Engineer: The target is ribosomal RNA large subunit methyltransferase H from Helicobacter acinonychis: MRCVVYSIAKSSPLELVKIYQKQCKQFGCELELVDLFPKNIANAQKISKELAQKSYSLAFEPYLNPKAINIALHPKAERGDSFAFSKMLENYLNINFFIAGAYGFEEKFLKDCQAWSLSEMTFSHEVAKIVLCEQIYRALSIIFRHPYHK

The starting minibinder is: SEERREEALDVAREMLRDVYENGSRRGSEAARRERFQELRQEFREIFKSYEGIPIEDFDEALQ

Where does it sit?

Analyst: Two binder helices lie against a mostly helical target surface, with hydrophobic Ile47, Leu51 and Leu58 bordered by Asn40, Lys54 and Glu61. Every structure and binding verdict here is computed rather than measured. Swapped residues are always the binder's, and their partners the target's. Each round starts from the template, the best design so far.

Engineer: The first round is E7K, E14A, R35K and F47W. Glu7 rests on target Ile47, Glu14 grazes Lys39, Asn40 and Asn43, Arg35 pairs with Glu61, and Phe47 meets Leu51. Gain or loss?

Analyst: A predicted loss. The variant has no reliable placement, so contacts cannot show which swap is responsible.

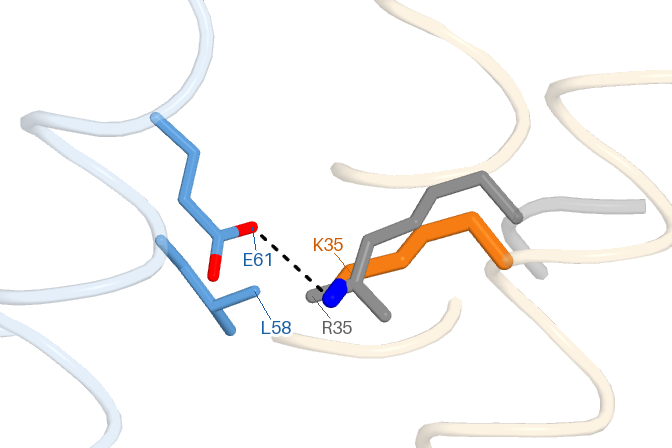
R35K near target Leu58 and Glu61, with the old side chain gray, the new one orange and target residues blue. In every panel, a dashed line is a polar contact in that particular model; the text goes by what most predictions agree on, which may be fewer bonds.

Engineer: Next are E6R, M15I and R25H. Only Met15 has steady partners: target Asn40, Ser55 and Leu58. Should I worry about binding?

Analyst: Yes, it is predicted to worsen, and the pose is uncertain. Branched isoleucine may lack methionine's flexible reach, though the swap isn't isolated.

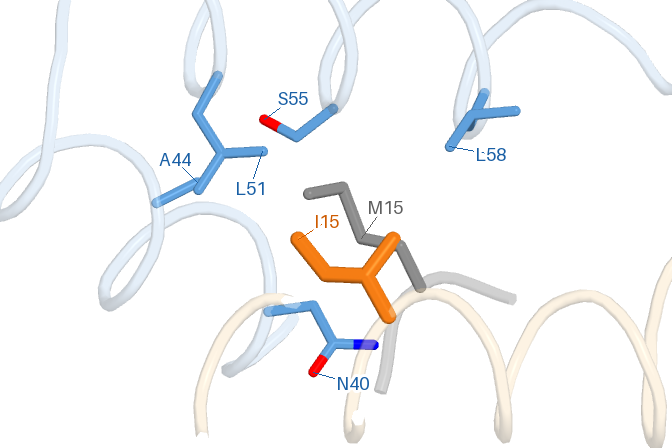
M15I near target Asn40, Ser55 and Leu58.

Engineer: Can I order M15A, R26K, R35H and L39I without losing binding? Met15 and Leu39 share target Leu58, Arg35 pairs with Glu61, and Arg26 has no steady partner.

Analyst: No, predicted binding drops sharply, with no dependable pose. Alanine could leave a cavity, and mostly neutral histidine could weaken the salt bridge.

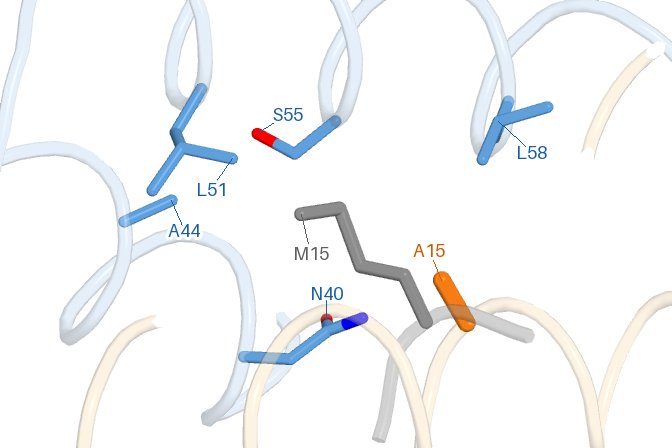
M15A near target Asn40, Ser55 and Leu58.

Engineer: Sort E42L as stronger, weaker or unchanged. Glu42 forms a salt bridge with target Lys54, touches Lys108 and lies near the like-charged Glu106.

Analyst: Much weaker, by prediction, with no settled pose. This lone swap suggests that attraction to the lysines outweighs any repulsion from Glu106.

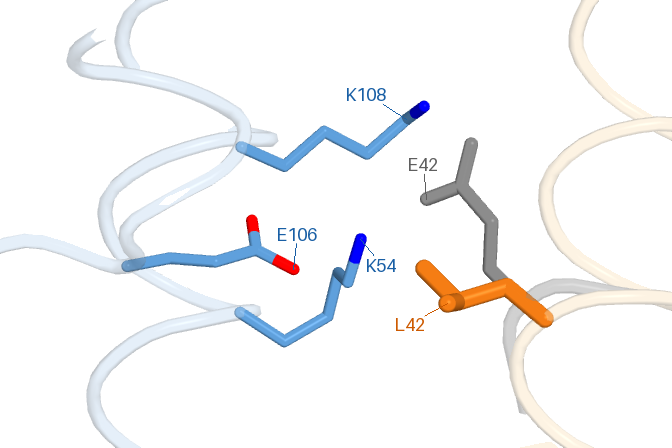
E42L laid onto the template's pose, near target Lys54, Glu106 and Lys108.

Engineer: Would D18Y, F43L and F47L be a gain or a loss? Asp18 hydrogen-bonds to target Asn40, both phenylalanines contact Leu51, and Phe43 also meets Lys54.

Analyst: A modelled loss, with uncertain docking. Shrinking both rings together may leave Leu51 poorly covered, but the swaps can't be separated.

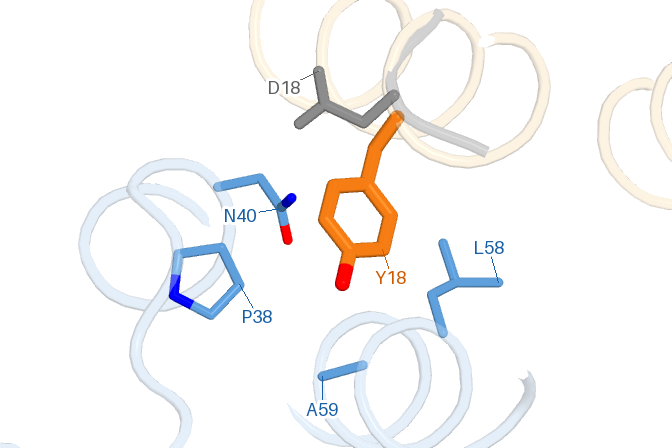
D18Y near target Pro38, Asn40, Leu58 and Ala59.

Engineer: I'm worried about A8I, R26F, R35K and E42I. Ala8 touches target Ile47, Arg26 nothing steadily, and Arg35 and Glu42 form the salt bridges. Should I be?

Analyst: Yes, predicted binding is far worse, and no pose is trustworthy. Removing the charge at binder position 42 again could be enough.

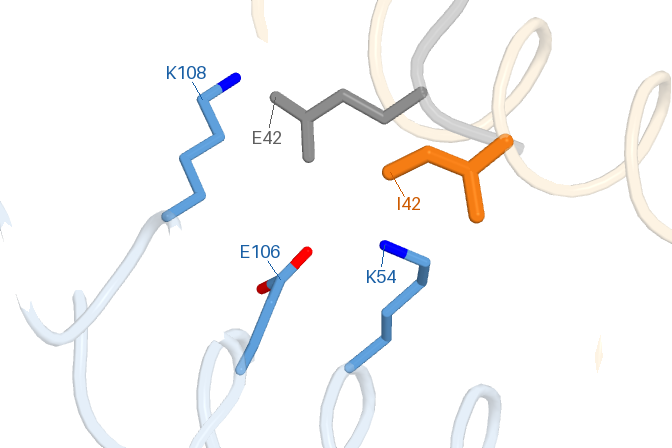
E42I near target Lys54, Glu106 and Lys108.

Engineer: Are E7G, M15Y, V19R and E42A safe to order? Glu7 contacts target Ile47, Met15 and Val19 meet Leu58, and Glu42 pairs with Lys54.

Analyst: No, expect a steep drop. Without a firm pose, I can only suggest causes: glycine loosens helices, tyrosine may crowd the interface, and alanine cannot form a salt bridge.

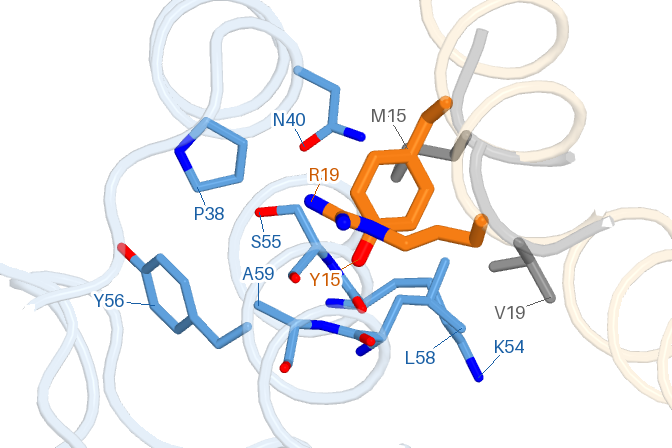
M15Y and V19R laid onto the template's pose, near target Asn40, Ser55 and Leu58.

Engineer: Which bin for R5K, D18Y, E51H and I53V: stronger, weaker or unchanged? Only Asp18 has a steady contact, with target Asn40.

Analyst: Predicted to be much weaker. The placement is unresolved, and contacts don't explain so large a loss.

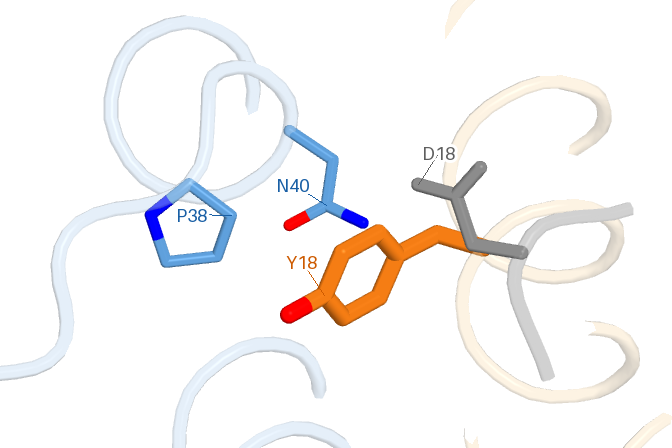
D18Y laid onto the template's pose, near target Pro38 and Asn40.

Engineer: Now R4W, V19M and G23Y. Arg4 brushes target Ile47, Val19 rests on Leu58, and loop residue Gly23 has no steady partner. Gain or loss?

Analyst: A predicted gain, so all three enter the template. Trp4 lies against Ile47, while Met19 and Tyr23 make no lasting contact. Binder Leu39 also reaches Lys54, and binder Tyr50 hydrogen-bonds to Glu50. Tryptophan's broad ring covering a hydrophobic side chain is a plausible, unisolated cause.

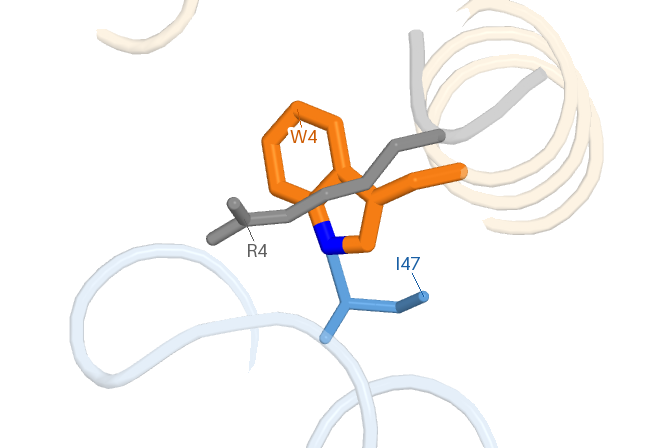
R4W beside target Ile47.

Engineer: Might E14D, D18Y and Y50V wreck binding? The old residues hydrogen-bond to target Asn43, Asn40 and Glu50, respectively.

Analyst: Yes, it is predicted to worsen greatly. Tyr18 settles against Pro38, Leu58 and Ala59, but the shorter Asp14 only skims Asn40, and Val50 loses contact. Giving up those hydrogen bonds together may cost more than the new packing returns.

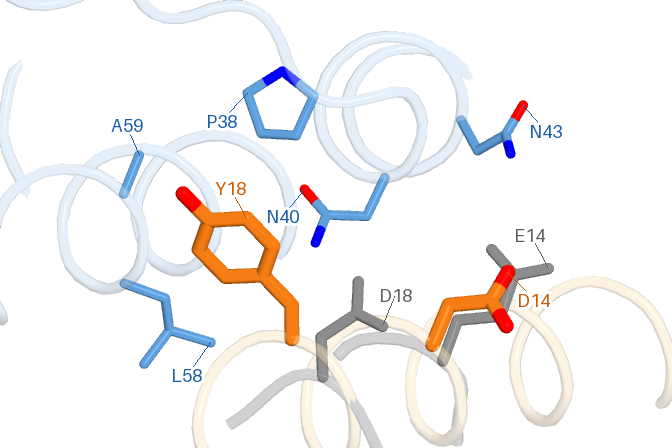
D18Y and E14D near target Pro38, Asn40, Asn43 and Leu58.

Engineer: Can I safely order A8S? In this template, Ala8 lightly touches target Ile47 and Leu51.

Analyst: No, modelled binding falls a long way. Ser8 and binder Val11 contact Ile47, but binder Met15 leaves Leu51 and Tyr50 loses its hydrogen bond. A hydroxyl probably suits this greasy patch poorly, and serine also favors helices less than alanine.

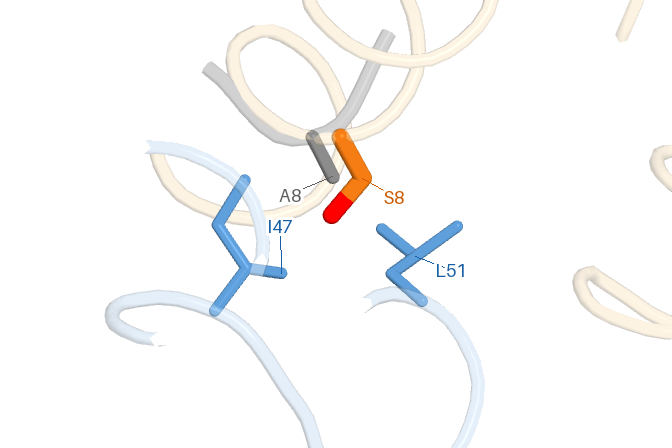
A8S beside target Ile47 and Leu51.

Engineer: Sort E7A, D18Y, R25H and S49K. Glu7 touches target Ile47, Asp18 bonds to Asn40, Arg25 now pairs with Glu61, and Ser49 has no steady partner.

Analyst: A stronger binder in the prediction, and the new template. Tyr18 covers Pro38, Leu58 and Ala59, and Lys49 forms a salt bridge with Glu50. Ala7 only grazes Ile47, and His25 disengages. The added packing and charge pair may both help. Tyr18 had the same partners alongside E14D and Y50V, so those swaps probably drove that earlier loss.

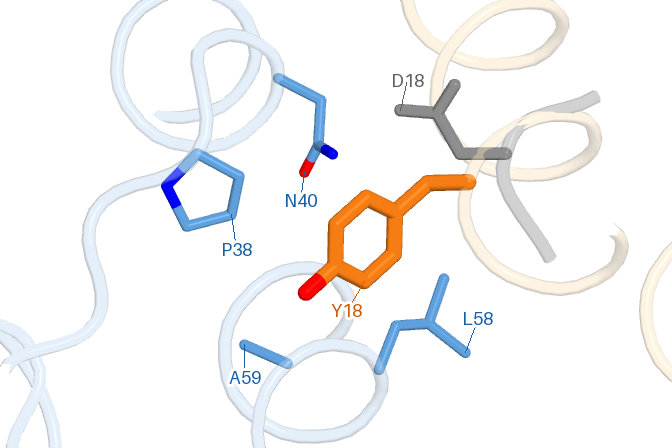
D18Y near target Pro38, Asn40, Leu58 and Ala59.

Engineer: Gain or loss for R26K, I46T, F47I and K49Y? Arg26 lacks steady contacts, Ile46 meets target Glu50 and Leu51, Phe47 meets Leu51, and Lys49 pairs with Glu50.

Analyst: A large predicted loss, without a convincing pose. The set probably thins the hydrophobic cover on Leu51, and it removes the charge facing Glu50.

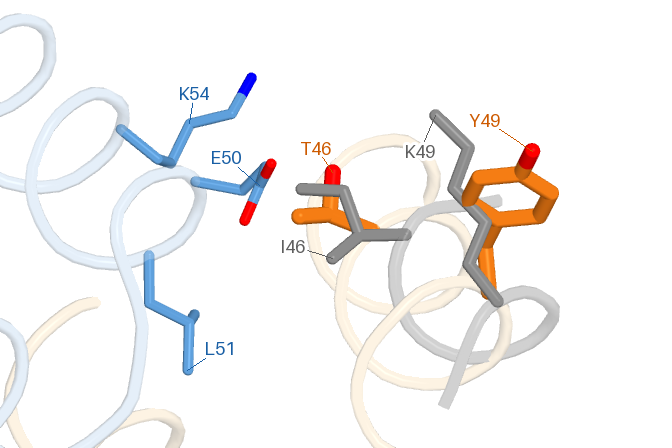
I46T and K49Y near target Glu50, Leu51 and Lys54.

Engineer: Should F43L alone worry me? Phe43 sits against target Leu51 and Lys54.

Analyst: No, it is predicted to enhance binding, and it joins the template. Leu43 touches both only lightly, so contacts don't explain the gain. Perhaps a smaller side chain lets the helices seat better.

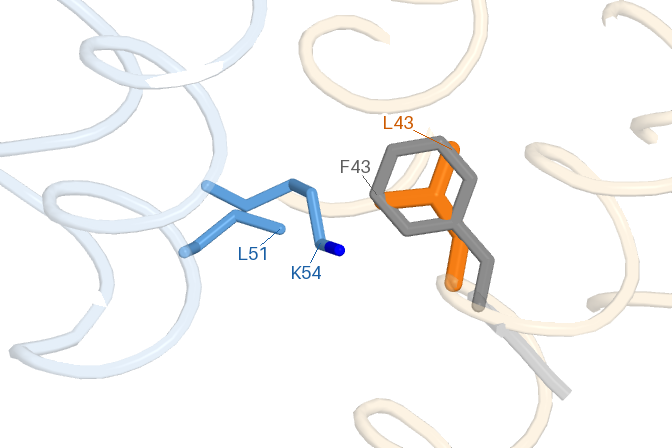
F43L beside target Leu51 and Lys54.

Engineer: Can I order A8F, M15Q, N22Q and E42D? Ala8 meets target Ile47, Met15 spans Asn40, Leu51, Lys54, Ser55 and Leu58, Asn22 brushes Pro62, and Glu42 pairs with Lys54 and Lys108.

Analyst: No, binding likely drops heavily. Phe8 reaches Ile47 and Leu51, Gln22 still brushes Pro62, and Asp42 keeps both salt bridges but sits near Glu106. Gln15 hydrogen-bonds to Leu51's backbone yet loses Asn40 and Ser55, and binder Phe47 leaves Leu51. Burying a polar amide or crowding position 8 could be the cost.

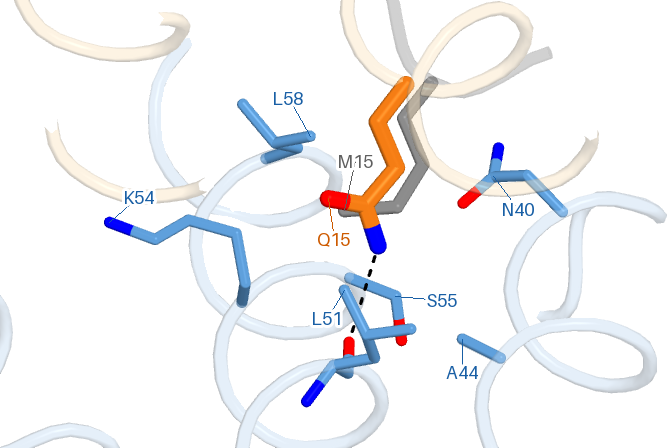
M15Q near target Asn40, Leu51, Lys54, Ser55 and Leu58.

Engineer: Which bin for M15I, Y23P and E51H? Met15 spans the target from Asn40 to Leu58, while the two loop residues have no steady partners.

Analyst: Much weaker, as modelled, with an unclear pose. Isoleucine may again fit poorly, though proline could also distort the loop.

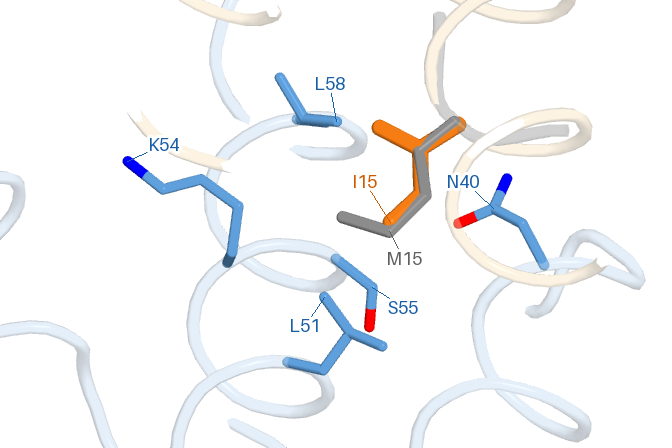
M15I laid onto the template's pose, near target Asn40, Leu51 and Leu58.

Engineer: Gain or loss for W4R, A7E, Y18D and H25R, which restore starting residues? Trp4 covers target Ile47, Ala7 grazes it, Tyr18 meets Pro38, Leu58 and Ala59, and His25 has no steady partner.

Analyst: A predicted loss. Arg4 touches Ile47 and hydrogen-bonds to its backbone, Asp18 regains Asn40, and Glu7 and Arg25 skim Ile47 and Pro62. These polar contacts apparently don't replace the aromatic packing, though no swap is isolated.

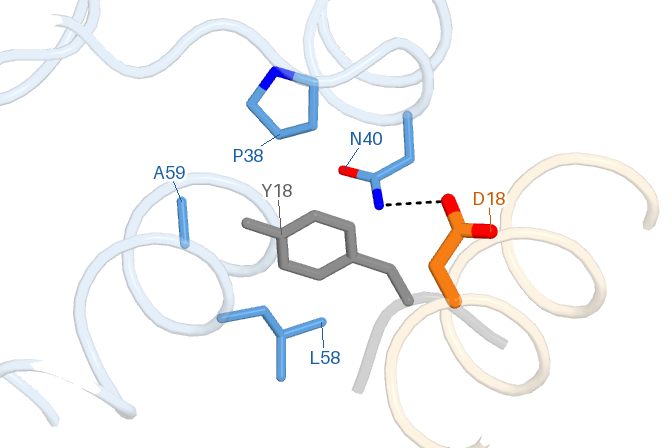
Y18D near target Pro38, Asn40, Leu58 and Ala59.

Engineer: Which design is best overall?

Analyst: The template carrying R4W, E7A, D18Y, V19M, G23Y, R25H, F43L and S49K. It has a confidently modelled interface and far better predicted binding than the start: SEEWREAALDVAREMLRYMYENYSHRGSEAARRERFQELRQELREIFKKYEGIPIEDFDEALQ

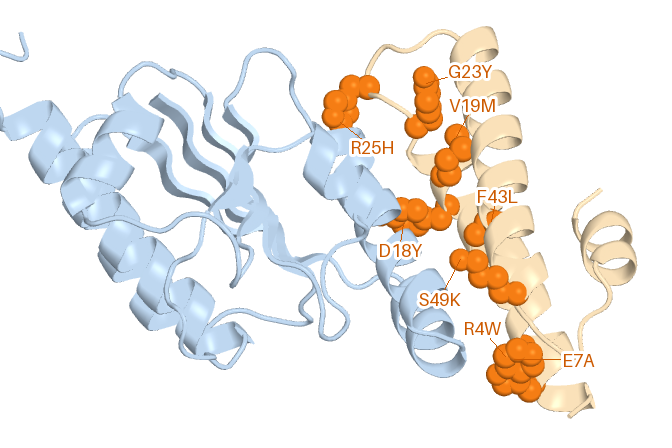
The final complex, with the target pale blue, the binder pale orange and side chains changed from the start as orange spheres.

Engineer: What does this target want from a binder?

Analyst: The predictions favor a hydrophobic strip with polar edges. Binder Trp4 and small Ala8 cover target Ile47, and Val11 meets Asn43 and Ala44. Flexible Met15 fills the center, Tyr18 and Leu39 surround target Leu58, and Ile46 and Phe47 cover Leu51, with leucine preferred to phenylalanine at binder position 43. At the edges, binder Glu42 pairs with Lys54 and Lys108, Arg35 pairs with Glu61, and Glu14 and Tyr50 hydrogen-bond to Asn43 and Ser48.

They disfavor losing the acid at binder position 42 or putting serine at 8, both shown by single swaps. Replacing Met15 or Phe47 also looks risky, although that evidence, like the case for Trp4 and Tyr18, comes from combined swaps.